Antibody side chains at a charged surface of TonB

The site on the C-terminal domain of Campylobacter coli TonB poses a mixed chemical problem. Its helices carry acidic and basic side chains around a loop with nonpolar residues and exposed backbone, so a binder has to cover greasy surface without leaving polar groups unpaired.

Target sequence: EFLKEIKSAIDEALIYPRQARKMRMSGEVLVEFTWTKEKKLENLKILKPSKYDFLNKSALETIRIASKKFPQYEKTFHIKIPLVYKLS

Starting antibody Fv: VH: EVQLVQSGAEVKKPGSSVKVSCKASGGTFSSYPISWVRQAPGQGLEWMGVIYPRSGNTNYAQKFQGRVTITADESTSTAYMELSSLRSEDTAVYYCARSIYDRSGYYALGYWGQGTLVTVSS VL: NFMLTQPHSVSESPGKTVTISCTRSSGNNELYYFQWYQQRPGSAPTTVIYDDDERPSGVPDRFSGSIDSSSNSASLTISGLKTEDEADYYCQSADFSDRILVFGGGTKLTVL

Each structure and effect described here is a computed prediction, not a measurement. H: and L: mark the binder's heavy and light chains, and unprefixed residues belong to the target. Numbering is sequential along each chain. The parent sequence is the best design so far.

Trial 1. Next to the parent sequence, the variant with phenylalanine in place of H:Tyr52, glycine in place of H:Arg103 and aspartate in place of L:Glu30 is predicted to bind about equally well. H:Phe52 still touches Glu12 but loses the hydrogen bond to its backbone, and H:Gly103 leaves Asp11. A new hydrogen bond from L:Asp30 to Gln19 may compensate. The parent stays.

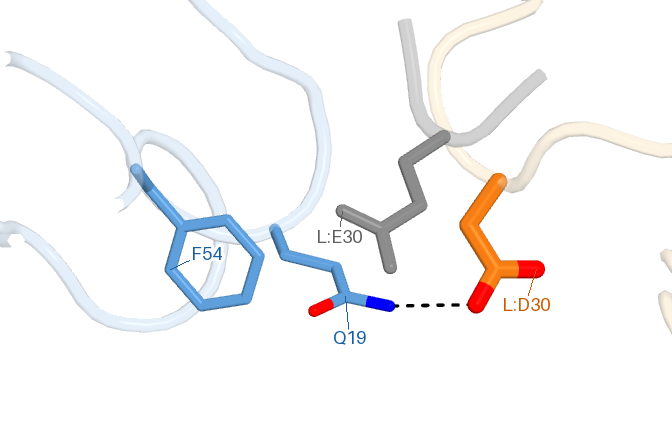
Aspartate in place of L:Glu30 near Gln19 and Phe54, with the old side chain gray, the new one orange and target residues blue. In every panel, a dashed line is a polar contact in that particular model; only those that persist from model to model count as bonds in the text.

Trial 2. With tyrosine in place of L:Leu31, the modelled complex forms more readily. In CDR-L1, leucine meets only Pro17, whereas the ring also reaches Ile15 and Ser58, and the neighbouring backbone gains hydrogen bonds to Arg18. Broader coverage of the target loop probably explains the gain. The swap is kept.

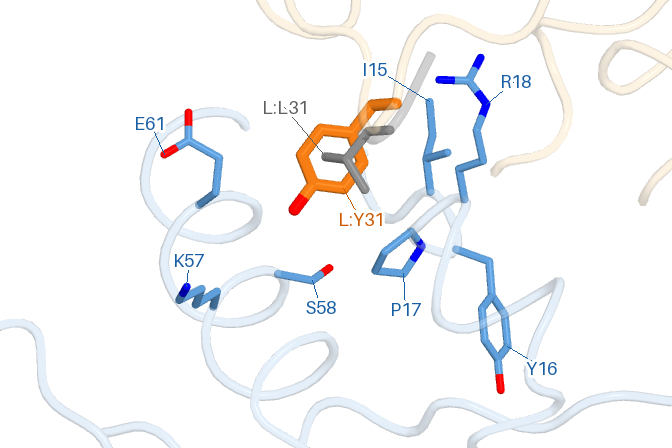
Tyrosine in place of L:Leu31, with Ile15, Pro17, Arg18 and Ser58.

Trial 3. For phenylalanine in place of H:Tyr52, tyrosine in place of H:Arg103 and aspartate in place of L:Tyr31, the predicted outcome is a probable loss of affinity. H:Phe52 stays against Glu12 and H:Tyr103 gains Asp11 and Glu12, but L:Asp31 gives up the ring's packing, a plausible cost. The parent stays.

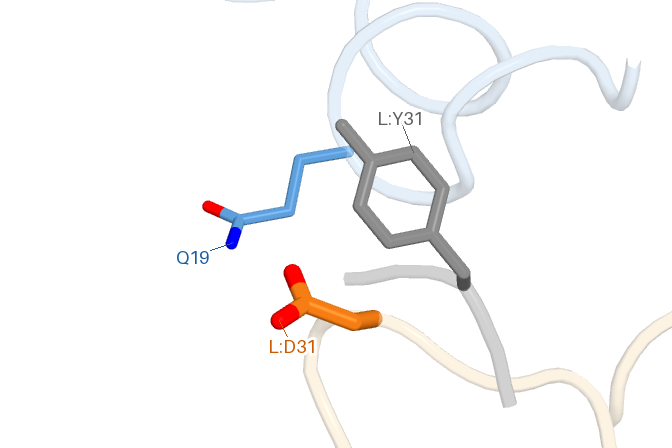
Aspartate in place of L:Tyr31 near Gln19, with the old binder laid onto the new pose.

Trial 4. With phenylalanine in place of H:Asn57, valine in place of L:Tyr31 and aspartate in place of L:Ser97, predicted affinity decreases sharply. The swaps remove an amide bonded to Glu12 and the ring over Pro17, but the variant cannot be placed reliably, so its contacts are unknown. None is kept.

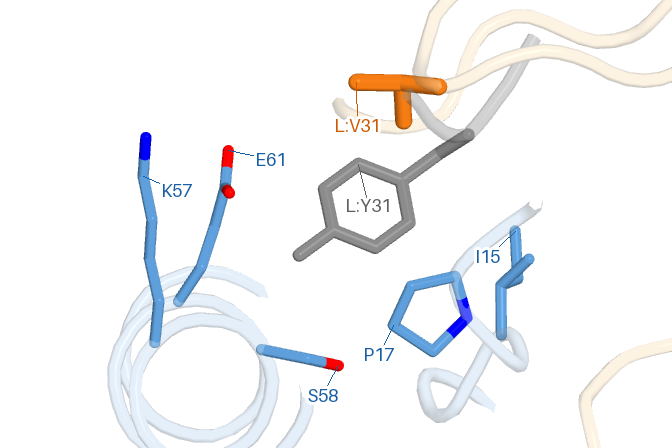
Valine in place of L:Tyr31, with Ile15, Pro17 and Ser58.

Trial 5. Together, glycine in place of H:Arg103, aspartate in place of L:Glu30, asparagine in place of L:Ala94 and tyrosine in place of L:Phe96 strengthen the predicted interaction. In CDR-L3, L:Tyr96 retains Ile15 and Ile65, adds Glu61 and hydrogen-bonds to Thr62. L:Asp30 keeps the packing on Pro17 and Gln19, while H:Gly103 and L:Asn94 only graze the target. Tyrosine seems suited to this partly polar patch, though no swap is isolated. All four carry forward.

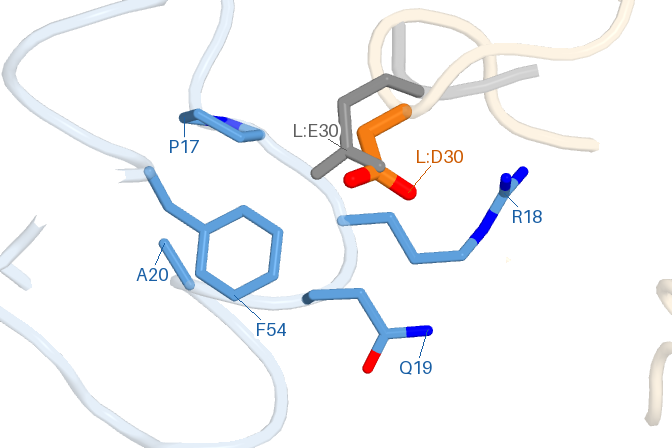
Aspartate in place of L:Glu30, with Pro17, Arg18 and Gln19.

Trial 6. Tyrosine in place of L:Asp30 sends predicted affinity far down. The backbone bond to Arg18 survives, but the side chain leaves Pro17 and Gln19 for Lys57, and heavy-chain bonds to Asp11 and Lys69 disappear. The bulky ring may shift the whole binder. The parent stays.

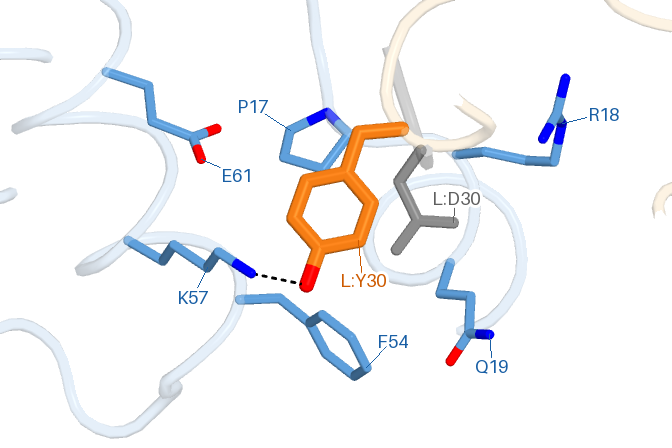
Tyrosine in place of L:Asp30, with Pro17, Gln19 and Lys57.

Trial 7. Next to the parent sequence, the variant with arginine in place of H:Tyr101, phenylalanine in place of L:Tyr31, isoleucine in place of L:Tyr96 and leucine in place of L:Arg99 is expected to bind similarly. L:Phe31 preserves packing on Pro17 and Ser58, suggesting that the hydroxyl is dispensable. L:Ile96 loses Glu61 and Thr62, and L:Leu99 loses Lys69, but both keep their nonpolar partners. H:Arg101 approaches the like-charged Arg21. Nothing carries forward.

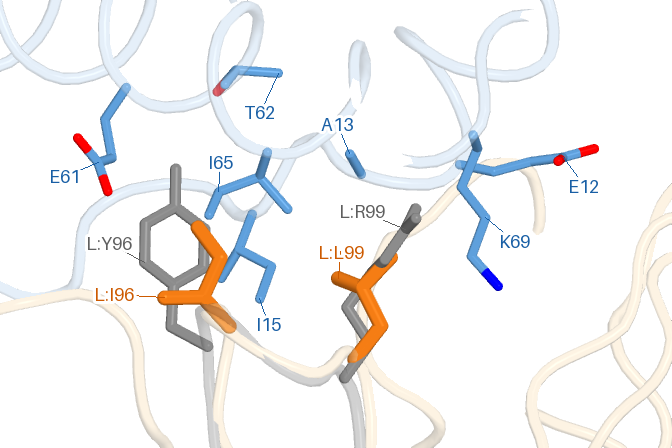
Isoleucine in place of L:Tyr96 and leucine in place of L:Arg99, with Ala13, Ile15 and Ile65.

Trial 8. With phenylalanine in place of H:Tyr52, arginine in place of H:Tyr101 and leucine in place of H:Tyr106, the modelled complex forms about as readily. Glu12 packing persists, H:Arg101 again nears Arg21, and H:Leu106 only brushes Ile15, where tyrosine packs. New bonds to the target's backbone may offset this. The parent stays.

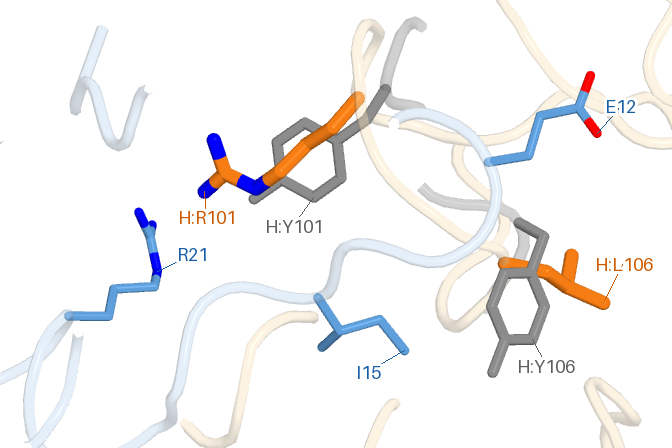
Leucine in place of H:Tyr106 and arginine in place of H:Tyr101, with Glu12, Ile15 and Arg21.

Trial 9. For asparagine in place of H:Tyr107, the prediction is essentially unchanged affinity. This CDR-H3 position loses Ile15, while backbone bonding shifts from H:Ser104 to H:Gly105. The loop appears able to adjust to losing the ring. The swap is not kept.

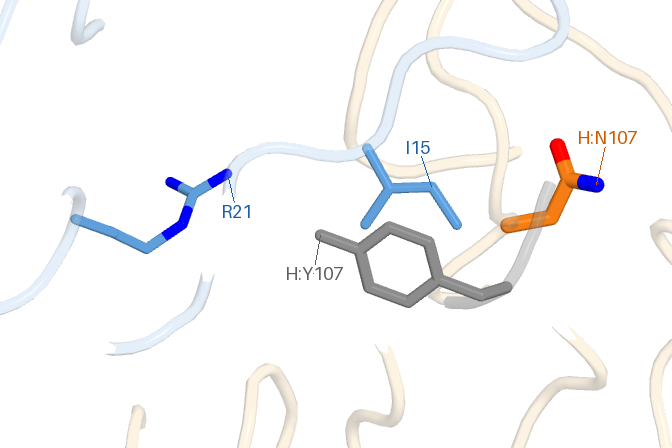
Asparagine in place of H:Tyr107, with Ile15 and Arg21.

Trial 10. With serine in place of H:Ile100, leucine in place of L:Asn94 and phenylalanine in place of L:Tyr96, computed affinity decreases greatly. L:Phe96 loses Glu61 and Thr62, but so does isoleucine in trial 7 without a net penalty. The other two positions have little or no target contact before or after, so an effect on loop shape is possible. The parent stays.

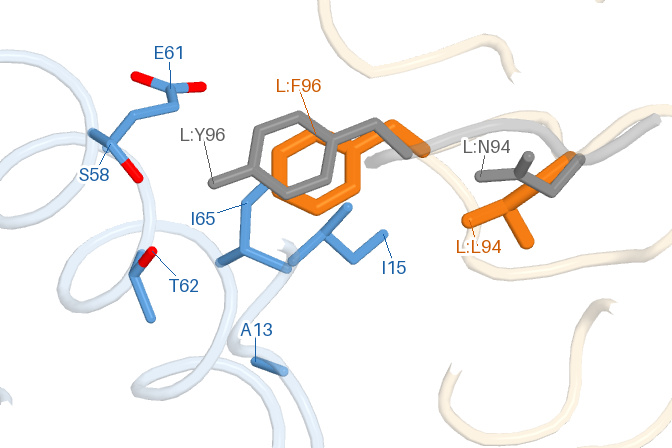
Phenylalanine in place of L:Tyr96 and leucine in place of L:Asn94, with Ile15, Thr62 and Ile65.

Trial 11. Together, lysine in place of H:Asn59, aspartate in place of H:Tyr101, glutamine in place of L:Tyr31 and valine in place of L:Tyr33 severely weaken the predicted interaction. No dependable arrangement emerges. In the parent, H:Asn59 bonds to Lys69, which lysine might repel, and L:Tyr33 lies against Ile15, Arg18 and Arg21 while bonding to the target's backbone. Removing both light-chain rings could also be costly. None is kept.

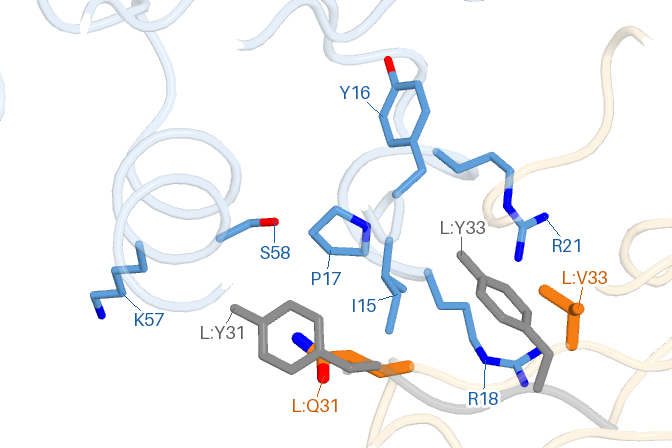
Valine in place of L:Tyr33 and glutamine in place of L:Tyr31, with Ile15, Pro17, Arg18 and Arg21.

Trial 12. Arginine in place of H:Ser104 and serine in place of both L:Tyr96 and L:Asp98 leave predicted affinity about flat. H:Arg104 trades a backbone bond with Asp11 for a salt bridge, perhaps balancing the packing that L:Ser96 loses at Ile15 and Ile65. L:Ser98 drops only a marginal contact with Lys68. The parent stays.

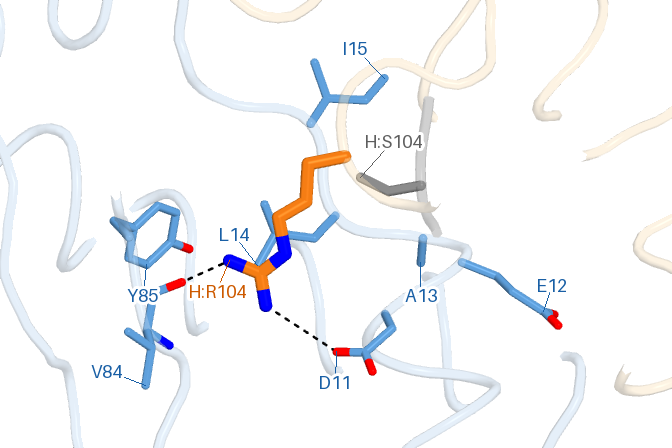
Arginine in place of H:Ser104, with Asp11, Leu14 and Val84.

Trial 13. Next to the parent sequence, the variant with phenylalanine in place of both H:Tyr52 and H:Tyr106 and methionine in place of L:Arg99 is predicted to bind better. L:Met99 keeps Ala13 and Ile65, adds Glu12 and removes a positive charge beside Lys69. H:Phe52 stays on Glu12, while H:Phe106 leaves Ile15. Relieved repulsion may contribute, but the swaps' effects cannot be separated. All three carry forward.

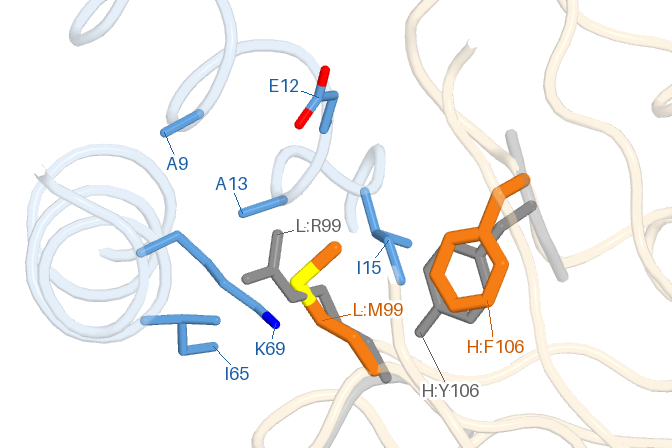
Methionine in place of L:Arg99 and phenylalanine in place of H:Tyr106, with Glu12, Ala13, Ile65 and Lys69.

Trial 14. With aspartate in place of H:Asn57, proline in place of L:Asp30 and phenylalanine in place of both L:Tyr33 and L:Tyr96, the modelled complex forms less readily. H:Asp57 replaces a hydrogen bond to Glu12 with a like charge, and L:Pro30 loses Gln19. The rings keep most of their packing but lose bonds to Tyr16, Arg18, Arg21 and Thr62. Any of these may contribute. The parent stays.

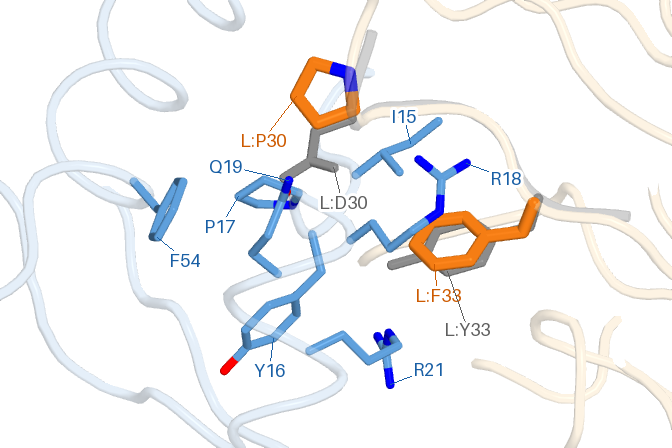
Phenylalanine in place of L:Tyr33 and proline in place of L:Asp30, with Tyr16, Pro17, Arg18 and Arg21.

Trial 15. For alanine in place of L:Asp30, aspartate in place of L:Tyr31 and phenylalanine in place of L:Met99, the predicted outcome is a large loss of affinity. L:Ala30 lets go of the target, L:Asp31 bonds to the Arg18 backbone but loses Ser58, and L:Phe99 loses Glu12. Bonds to Arg21 also rearrange, suggesting a disturbed light-chain fit. None is kept.

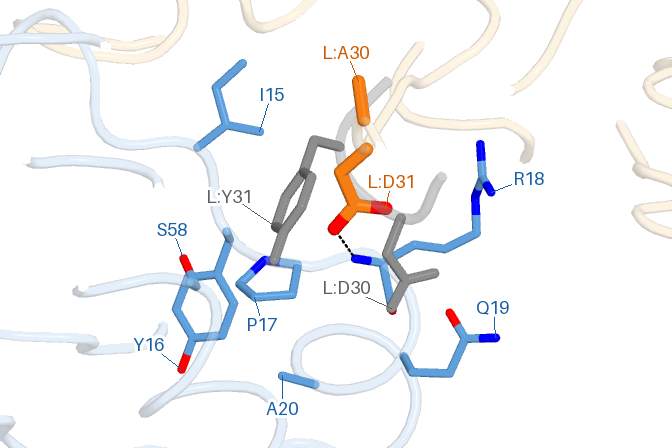
Aspartate in place of L:Tyr31 and alanine in place of L:Asp30, with Pro17, Arg18, Gln19 and Ser58.

Trial 16. With arginine in place of H:Gly103, glutamate in place of L:Tyr32 and tryptophan in place of both L:Asp51 and L:Asp52, predicted affinity is roughly maintained. CDR-L2 exchanges salt bridges to Arg21 and Arg18 for aromatic packing against them, apparently a workable trade. H:Arg103 reaches Tyr16 and Leu87, while L:Glu32 loses the backbone bond to Arg18. The parent stays.

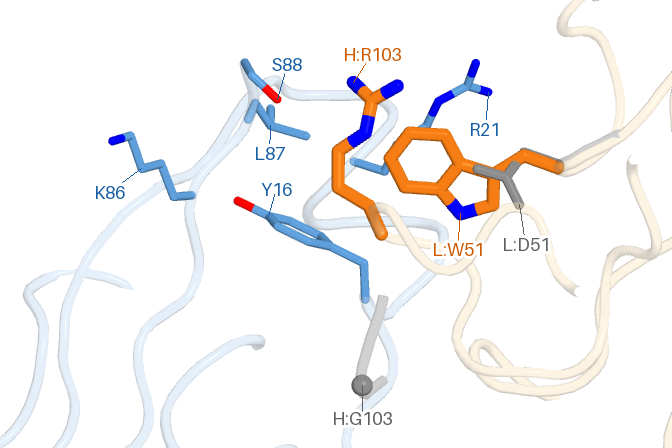
Arginine in place of H:Gly103 and tryptophan in place of L:Asp51 near Tyr16, Arg21 and Leu87, with the old binder laid onto the new pose.

Trial 17. Serine in place of H:Asn57 leaves the predicted interaction much as it is. The shorter CDR-H2 side chain loses its hydrogen bond to Glu12, which therefore seems to contribute little. The swap is not kept.

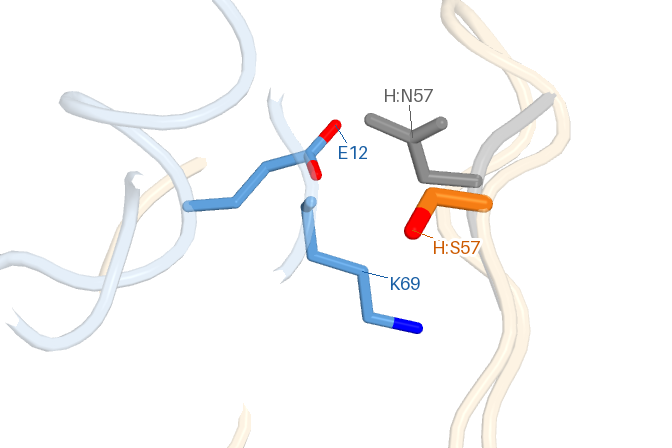
Serine in place of H:Asn57, with Glu12 and Lys69.

Trial 18. Leucine in place of L:Asp30 brings predicted affinity down. Like tyrosine, it keeps the backbone bond to Arg18 but abandons Pro17 and Gln19, this time for Phe54. The salt bridge from L:Asp51 to Arg21 also disappears. The new nonpolar contact seems a poor exchange, and the parent stays.

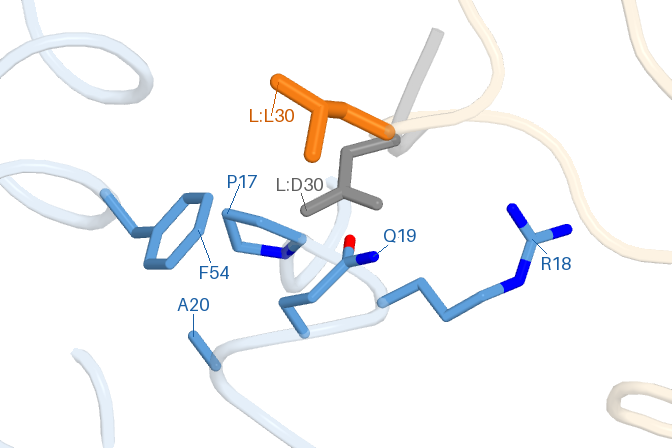
Leucine in place of L:Asp30, with Pro17, Gln19 and Phe54.

Trial 19. Next to the parent sequence, the variant with tyrosine in place of H:Asn59, tryptophan in place of L:Tyr32 and leucine in place of both L:Asn94 and L:Met99 is predicted to bind worse. H:Tyr59 hydrogen-bonds to Glu12 instead of Lys69, L:Leu99 loses Glu12, and L:Trp32 keeps the backbone bond to Arg18. L:Leu94 hardly meets the target, while L:Asp30 loses packing on Pro17 and Arg18. The contacts single out no cause. The parent stays.

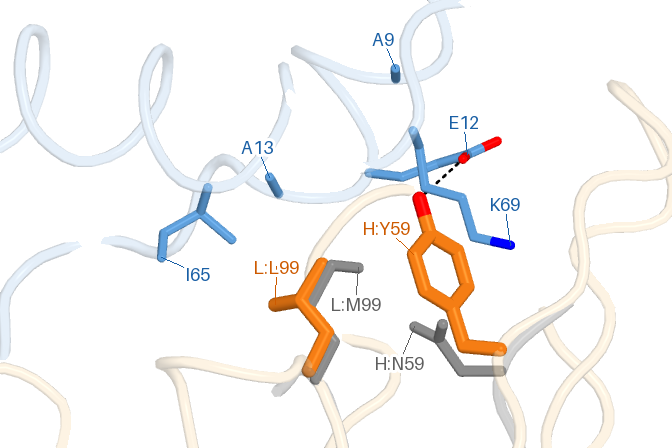
Leucine in place of L:Met99 and tyrosine in place of H:Asn59, with Glu12, Ile65 and Lys69.

The best design comes from trial 13, includes the swaps of trials 2 and 5, and is predicted to bind far better than the start.

Final sequence: VH: EVQLVQSGAEVKKPGSSVKVSCKASGGTFSSYPISWVRQAPGQGLEWMGVIFPRSGNTNYAQKFQGRVTITADESTSTAYMELSSLRSEDTAVYYCARSIYDGSGFYALGYWGQGTLVTVSS VL: NFMLTQPHSVSESPGKTVTISCTRSSGNNDYYYFQWYQQRPGSAPTTVIYDDDERPSGVPDRFSGSIDSSSNSASLTISGLKTEDEADYYCQSNDYSDMILVFGGGTKLTVL

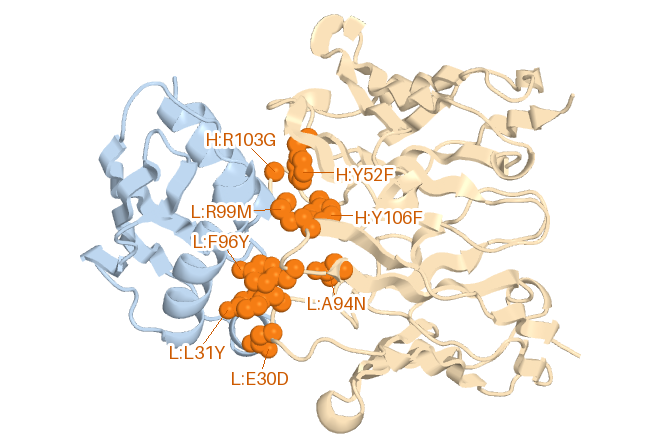
The final complex, with the target pale blue, the binder pale orange and side chains that differ from the start as orange spheres.

The predictions favor a light chain fitted closely to the target from Ile15 to Arg21. The clearest preferences are an aromatic ring at L:31 over Pro17 and Ser58, and aspartate rather than tyrosine or leucine at L:30 beside Gln19. Combined swaps support, less firmly, tyrosine at L:33 for packing and hydrogen bonding, and tyrosine at L:96 and methionine at L:99 around Ile65. Arg18 and Arg21 appear to accept either acidic or aromatic partners at L:51 and L:52.

On the heavy chain, the favored design meets Glu12 and Lys69 with a ring at H:52 and neutral polar side chains at H:55, H:57 and H:59, while much of CDR-H3 tolerates change. Bulky hydrophobic residues at L:30 are best avoided. Aspartate, valine or glutamine at L:31, leucine at L:94, aspartate at H:57 and lysine at H:59 also merit caution, although each appears only alongside other swaps.